# Designing a small binder for a Diploscapter pachys globin domain

How does a small helical protein hold on to a surface where acidic and basic side chains crowd around a few hydrophobic ones? That is the problem posed by this site on a globin domain-containing protein from Diploscapter pachys. Charges need partners, and nonpolar patches need covering without stranding the polar groups beside them.

Target sequence: MVSSVKIEWFVFSEEEKNLLRESWKMINTEKKAIGCGIYEMIFMQCPEIRRLFPKLILKGGKIDKKATEFSFQALRFVQVIETAIFSLDGLHSIDSILDNLGRRHGKLELNNKFRAYYWSTFLESSICIIRKELTQLRNYNDEKVDQLVMLYRELLRGIVSKIKASLMKYAANF

Starting binder, 74 residues: MKSKKRFKYLLRYFKSMLEEFIEDIEEFLEEWQNGELTEEEAKDAEKYLIKKLPRIIKQAKILKKIMKEIEKKK

Predicted complex (target, then binder):
Amino acid sequence: MVSSVKIEWFVFSEEEKNLLRESWKMINTEKKAIGCGIYEMIFMQCPEIRRLFPKLILKGGKIDKKATEFSFQALRFVQVIETAIFSLDGLHSIDSILDNLGRRHGKLELNNKFRAYYWSTFLESSICIIRKELTQLRNYNDEKVDQLVMLYRELLRGIVSKIKASLMKYAANF
Amino acid sequence: MKSKKRFKYLLRYFKSMLEEFIEDIEEFLEEWQNGELTEEEAKDAEKYLIKKLPRIIKQAKILKKIMKEIEKKK
Repeated sequence: MVSSVKIEWFVFSEEEKNLLRESWKMINTEKKAIGCGIYEMIFMQCPEIRRLFPKLILKGGKIDKKATEFSFQALRFVQVIETAIFSLDGLHSIDSILDNLGRRHGKLELNNKFRAYYWSTFLESSICIIRKELTQLRNYNDEKVDQLVMLYRELLRGIVSKIKASLMKYAANF
Repeated sequence: MKSKKRFKYLLRYFKSMLEEFIEDIEEFLEEWQNGELTEEEAKDAEKYLIKKLPRIIKQAKILKKIMKEIEKKK
């Protein structure tokens, strides 16, 4: 079923954009490690998602954390987040990137059943890792972390929603 | 007025979390109603929904604690 409702980006105030930019500068020093943590949490929360990434799976079902492929997948996802943060003054400018990602995943859907709740797992795991990183910053109290985690959640919801919408649109045409 | 500001952000966060959970439930129920799920697929989705409940409960408890703090300052 294709949604007829257009998905819109959350409207961030200038203060909120600056909070995202400043916090990202503080936590992005090891983007690959953040991405790897997110993927590890995804696979822990929903082991069945592993079948979408057969190249990451060792014999016996374990994730090959040392594989170059794992590092590339992890880094690519974090780079999408970073690109969105760099584009906060005009988020619709990245819509075509997200549409392309959705179209590529839509082709995979025909051969590998991509369940809708997998998107929620990606979102929740990303938020968990980002909260962990923000909480370690000495300058941020609990109120600031709560504020930032809400902002990152809205940004990530927009990213995931646009990729999901493109994937579903692509799949419905076949 | 830190507690009220914090409550507002936590409430928006919780709203987003609930909206996502509702969407997950709606998609599962639609698939089930249409006969689109194998037994394994249904069990996987049920397991996901059950695993998400503790996170929702935890977030609700945080909100309740902040609401009580605001009530005490009246």

The binder's first helix lies along target M150, R153 and R157, while its second passes target Y117 and E124. All structures and outcomes here are computed, not measured, and would need testing in the laboratory. Each variant changes the running best, initially the starting binder, and is compared with it.

## 1. Y9F, L10Y and A45K

What do Y9F, L10Y and A45K together do to binding?

Result: Predicted binding is greatly reduced, so the starting binder stays.

Without its hydroxyl, binder F9 cannot hydrogen-bond to target Q147. Position 10 moves from target D146 to M150, and K45 loses the alanine's packing against target Y117. The whole binder shifts, and no single change can be blamed.

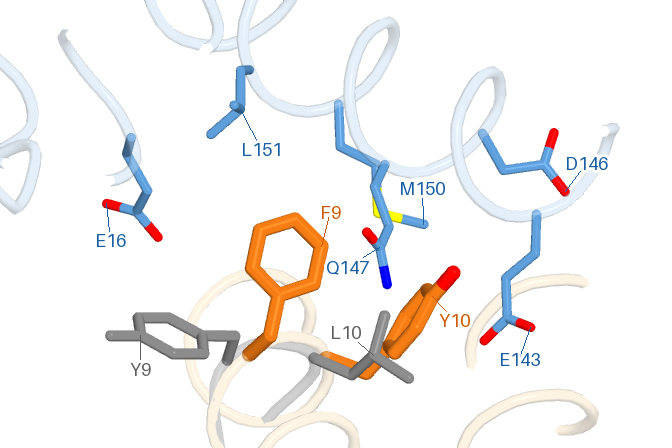
Y9F and L10Y near target D146, Q147 and M150, with the old binder overlaid on the new pose; old side chains are gray, new ones orange and target residues blue. Each close-up shows one of several predicted models, with close polar atoms joined by dashes; the description keeps to bonds found in a majority of the models.

## 2. K2I, S16P and E41D

Is the binder improved by K2I, S16P and E41D?

Result: It appears not; predicted binding worsens, and the changes are dropped.

Proline removes binder S16's hydrogen bonds to target E154 and R157, and may strain the helix. The shorter D41 pairs with target R51 and R115 but loses K113 and a backbone hydrogen bond to R115. Position 2 had little contact to lose.

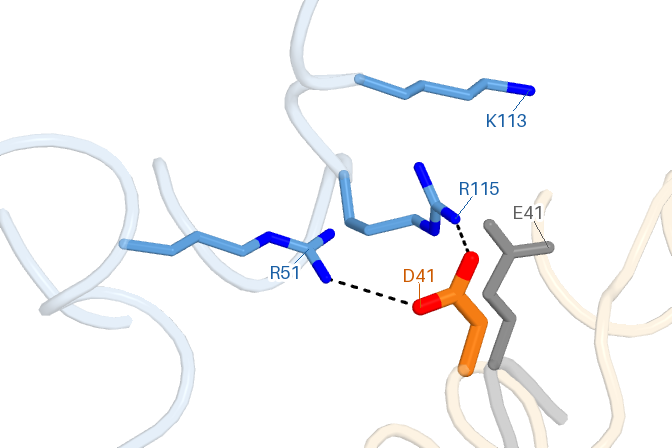
E41D beside target R51, K113 and R115.

## 3. D44E

Does D44E compromise recognition of the target?

Result: No, predicted recognition is essentially unaffected, and the running best stands.

The longer side chain reaches target R51 for a salt bridge but remains near the negative target E48. Attraction and repulsion may roughly cancel.

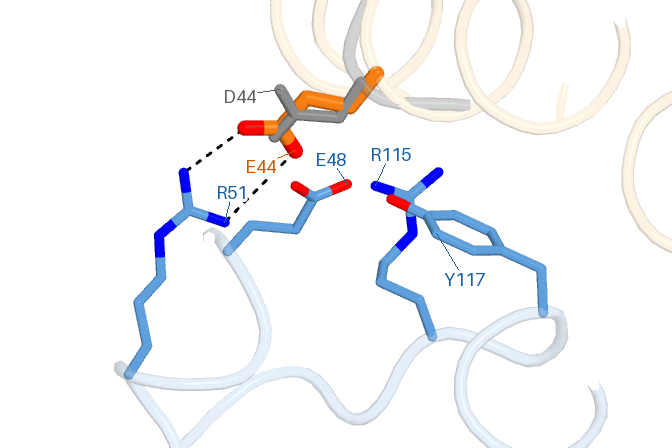
D44E with target E48, R51, R115 and Y117.

## 4. E36N, D44Q and Y48K

What's the verdict on E36N, D44Q and Y48K?

Result: Unfavourable, with weaker predicted binding; none is kept.

Binder N36 gains a backbone hydrogen bond to target R115, and Q44 packs against target Y117. But K48 only grazes Y117, where the tyrosine had nestled, and the binder shifts. Losing that aromatic contact is one plausible cost.

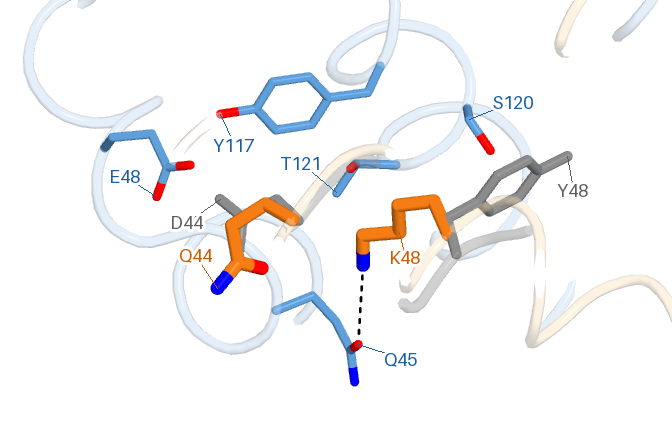
Y48K and D44Q near target E48 and Y117, with the old binder overlaid on the new pose.

## 5. E20Y, E31Y and K51Q

Do E20Y, E31Y and K51Q enhance affinity, reduce it or leave it alone?

Result: They are predicted to reduce it sharply, and are discarded.

Binder Y20 still packs against the target but forfeits salt bridges to R153 and R157. Y31 loses the bridge to target R115, and Q51 the hydrogen bond to target Q45's backbone. Leaving those arginines without their acidic partners probably hurts.

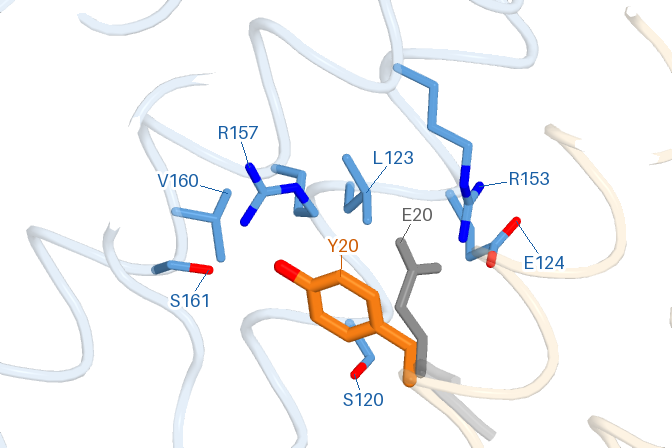
E20Y among target S120, L123, R153 and R157.

## 6. K5S

What is the consequence of K5S for binding?

Result: Predicted binding is about the same, so K5 remains.

The binder's lysine only brushes target Q147, and serine makes no lasting contact. Little seems to be at stake here.

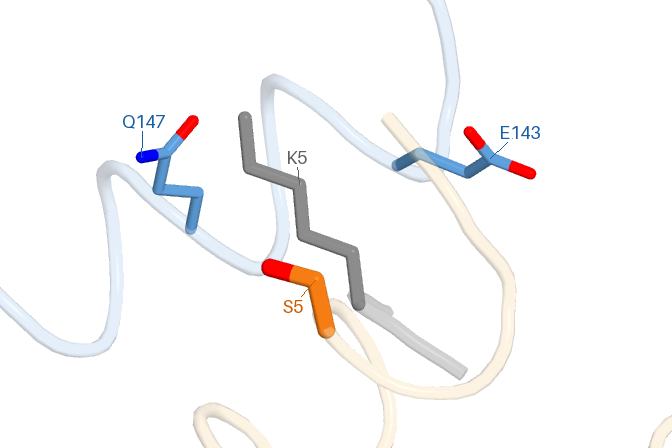
K5S near target E143 and Q147.

## 7. R55Y

Does R55Y make this a better binder?

Result: It appears not; the prediction hardly moves, and R55 stays.

Tyrosine gives up the salt bridge to target E124. That bridge seems dispensable, perhaps because binder K52 also pairs with E124.

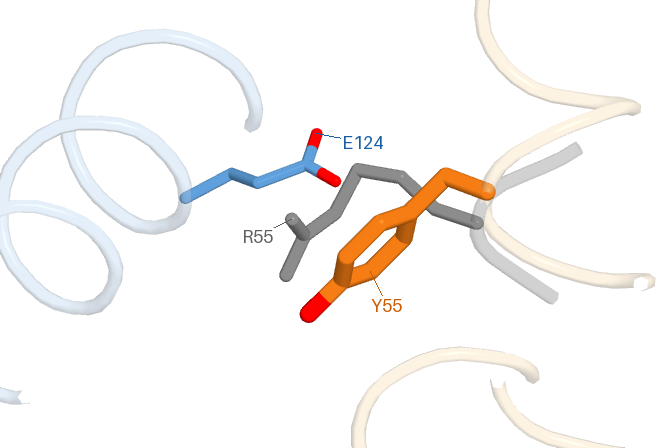
R55Y beside target E124.

## 8. Y9H, L10R and D44Y

Is recognition compromised by Y9H, L10R and D44Y?

Result: Yes, severely in the model, and the running best is retained.

Binder H9 leaves target Q147 and M150, R10 moves from target D146 to M150, and Y44 settles against target Y117. As in variant 1, positions 9 and 10 change together, the binder shifts, and its R6 loses the bridge to target D146.

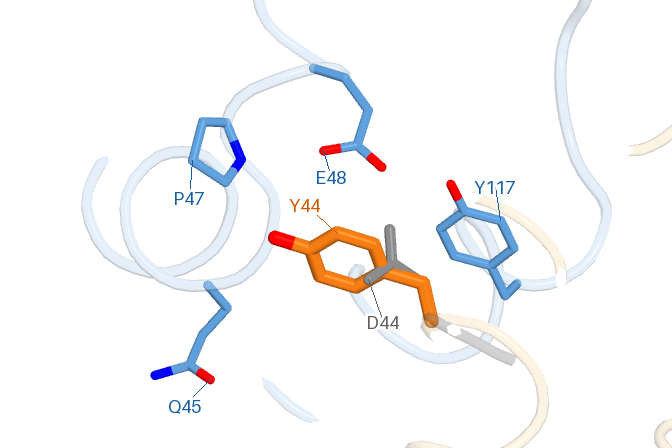
D44Y near target E48 and Y117, with the old binder overlaid on the new pose.

## 9. E41D, D44E and Y48F

How do E41D, D44E and Y48F fare?

Result: Unfavourably; predicted binding weakens, and the set is dropped.

Binder F48 packs against target Y117 and S120, while E44 sits near target E48 without bridging to R51. D41 pairs with target K113 and R115 but again loses the backbone hydrogen bond. E41D now appears in two weaker variants, though never alone.

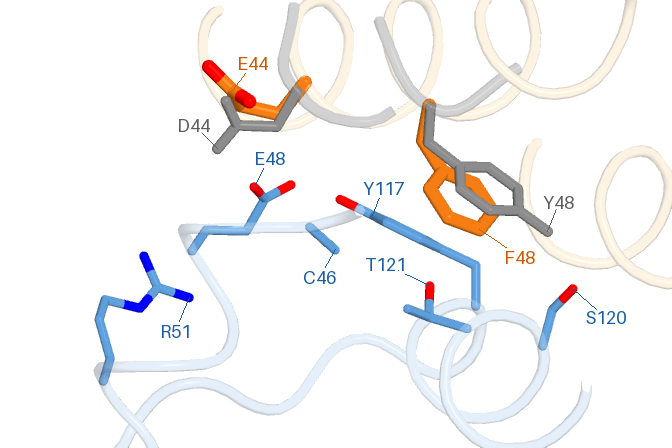
D44E and Y48F with target E48, R51, Y117 and S120.

## 10. E27Q, E36S and E41W

How would you classify E27Q, E36S and E41W for affinity?

Result: Neutral in the prediction; the running best is unchanged.

Binder Q27 loses a salt bridge to target K164, and S36 gives up only a glancing contact. W41 loses the bridge to target K113 but packs against K113 and R115, keeping the backbone hydrogen bond. That bond may matter more than the charge.

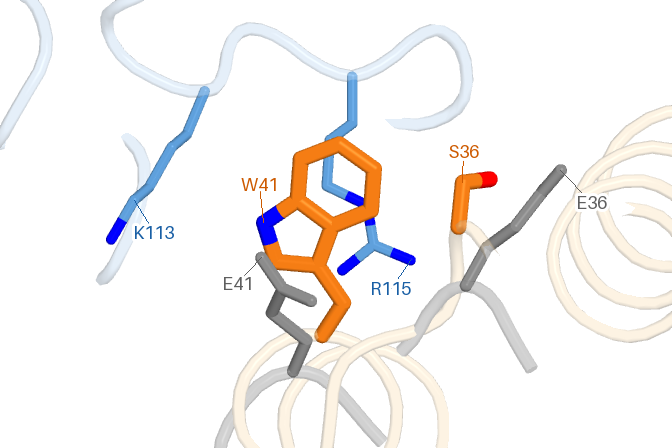
E41W and E36S near target K113 and R115.

## 11. K5G, Y9T and D44N

What happens to binding with K5G, Y9T and D44N?

Result: Predicted binding is roughly unaltered, and nothing is carried forward.

Binder G5 makes no steady contact, T9 abandons target Q147 and M150, and N44 replaces repulsion from target E48 with a hydrogen bond. The binder shifts and R6 loses its bridge, so those events alone cannot explain variants 1 and 8. Suspicion turns to their shared replacement of L10.

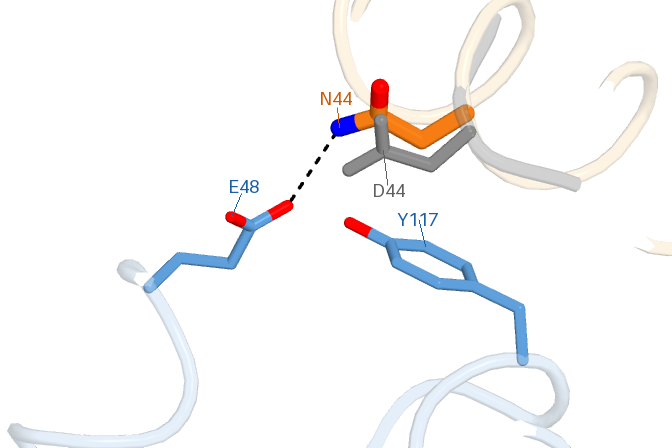
D44N beside target E48 and Y117, with the old binder overlaid on the new pose.

## 12. E27Q

Is the binder improved by E27Q alone?

Result: It appears not; predicted binding barely changes, and E27 remains.

Glutamine keeps the packing against target A116 without the salt bridge to K164, suggesting that this bridge contributes little.

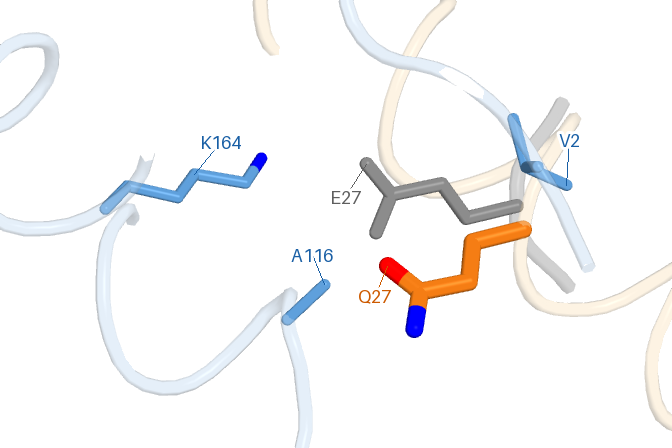
E27Q near target A116 and K164.

## 13. D24H, E27Q and R55M

Do D24H, E27Q and R55M compromise recognition?

Result: Yes, predicted recognition suffers, so they are set aside.

Binder H24 trades a hydrogen bond to target S120 for one to Y117's backbone. Q27 and M55 lose their bridges to target K164 and E124. Since losing either bridge was tolerated earlier, D24H is the likeliest cause, though the losses may add up.

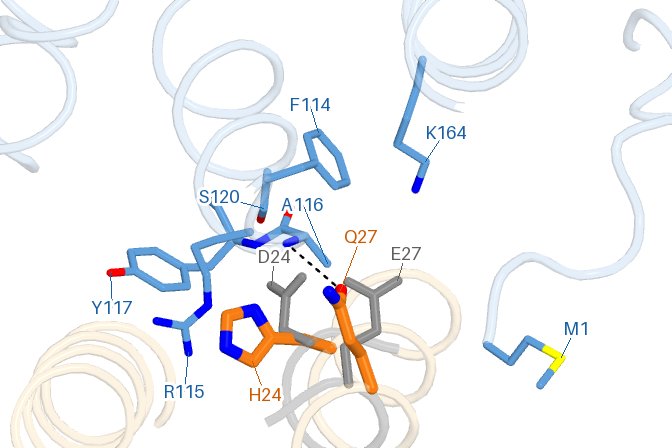
D24H and E27Q with target A116, Y117, S120 and K164.

## 14. R6K

What's the verdict on R6K?

Result: Unfavourable, with weaker predicted binding; R6 stays.

Lysine keeps the charge but neither packs against target E143 nor bridges to D146, and binder L10 and Y13 lose contacts too. Arginine's broad guanidinium group may suit this acidic patch better, although variant 11 tolerates losing its contacts in a shifted pose.

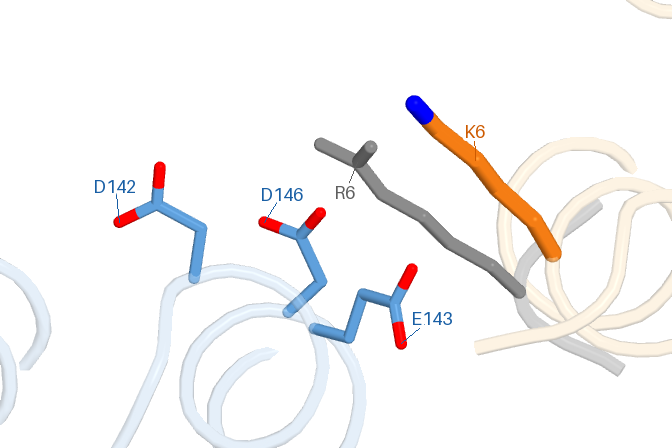
R6K beside target D142, E143 and D146.

## 15. E27H

Is E27H affinity-enhancing, affinity-reducing or neutral?

Result: Affinity-enhancing in the prediction, and it becomes the running best.

Histidine packs against target A116, while binder E23 takes over the bridge to target K164 and binder S16 switches from target E154 to R153. Both rearrangements also occur in weaker variant 13, so the contacts do not fully explain the gain. Given E27Q, removing the charge is apparently not enough.

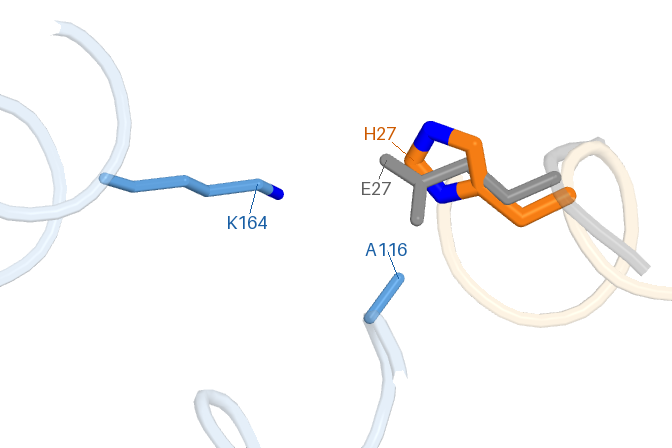
E27H near target A116 and K164.

## 16. D44E, Y48F and K52Y

What do D44E, Y48F and K52Y do to binding?

Result: Predicted binding is enhanced, and all three join H27 in the running best.

Binder E44 bridges to target R51 and R115, though still close to E48. F48 packs against target Y117 and S120, and Y52 replaces a salt bridge to target E124 with a hydrogen bond. The first two changes also appear in weaker variant 9, but here E41 is intact and H27 and Y52 are present, so no one change earns the credit.

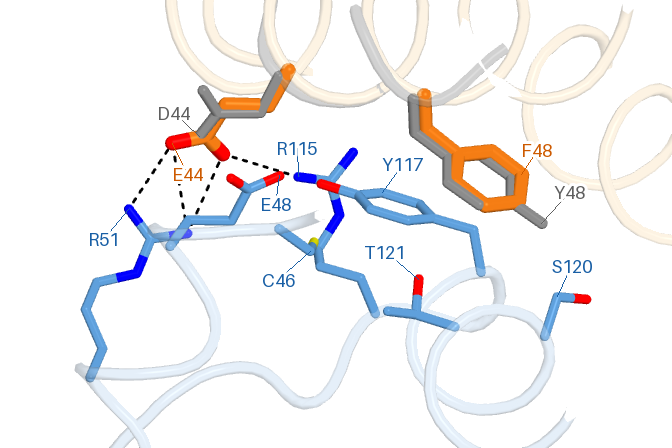
D44E and Y48F with target R51, R115, Y117 and S120.

## What does this target want from a binder?

The best design overall carries E27H, D44E, Y48F and K52Y. It is predicted to bind better than the start, with a confidently modelled interface.

Final sequence: MKSKKRFKYLLRYFKSMLEEFIEDIEHFLEEWQNGELTEEEAKEAEKFLIKYLPRIIKQAKILKKIMKEIEKKK

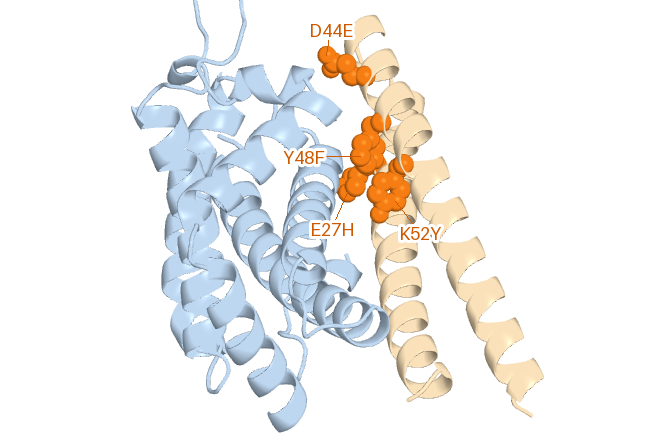
The final complex, with the target pale blue, the binder pale orange and the changed side chains as orange spheres.

On the binder's first helix, the predictions favour arginine at 6 against target E143 and D146, and histidine at 27 against target A116. They also support keeping L10, S16, E20 facing target R157, and D24 bonded to target S120, although these were changed only in combinations. Binder Y13 covers target I127, V149 and M150 but was never varied.

On the second helix, they favour an aromatic ring at 48 against target Y117, within a set that places glutamate at 44 by target R51 and R115, and tyrosine at 52 by target E124. Position 41 does best when it keeps its backbone hydrogen bond to target R115, while positions 5 and 55 seem more forgiving.

They argue against lysine at binder position 6 and, less certainly, against tyrosine or arginine at 10, proline at 16, tyrosine at 20, histidine at 24, aspartate at 41 and lysine at 45 or 48.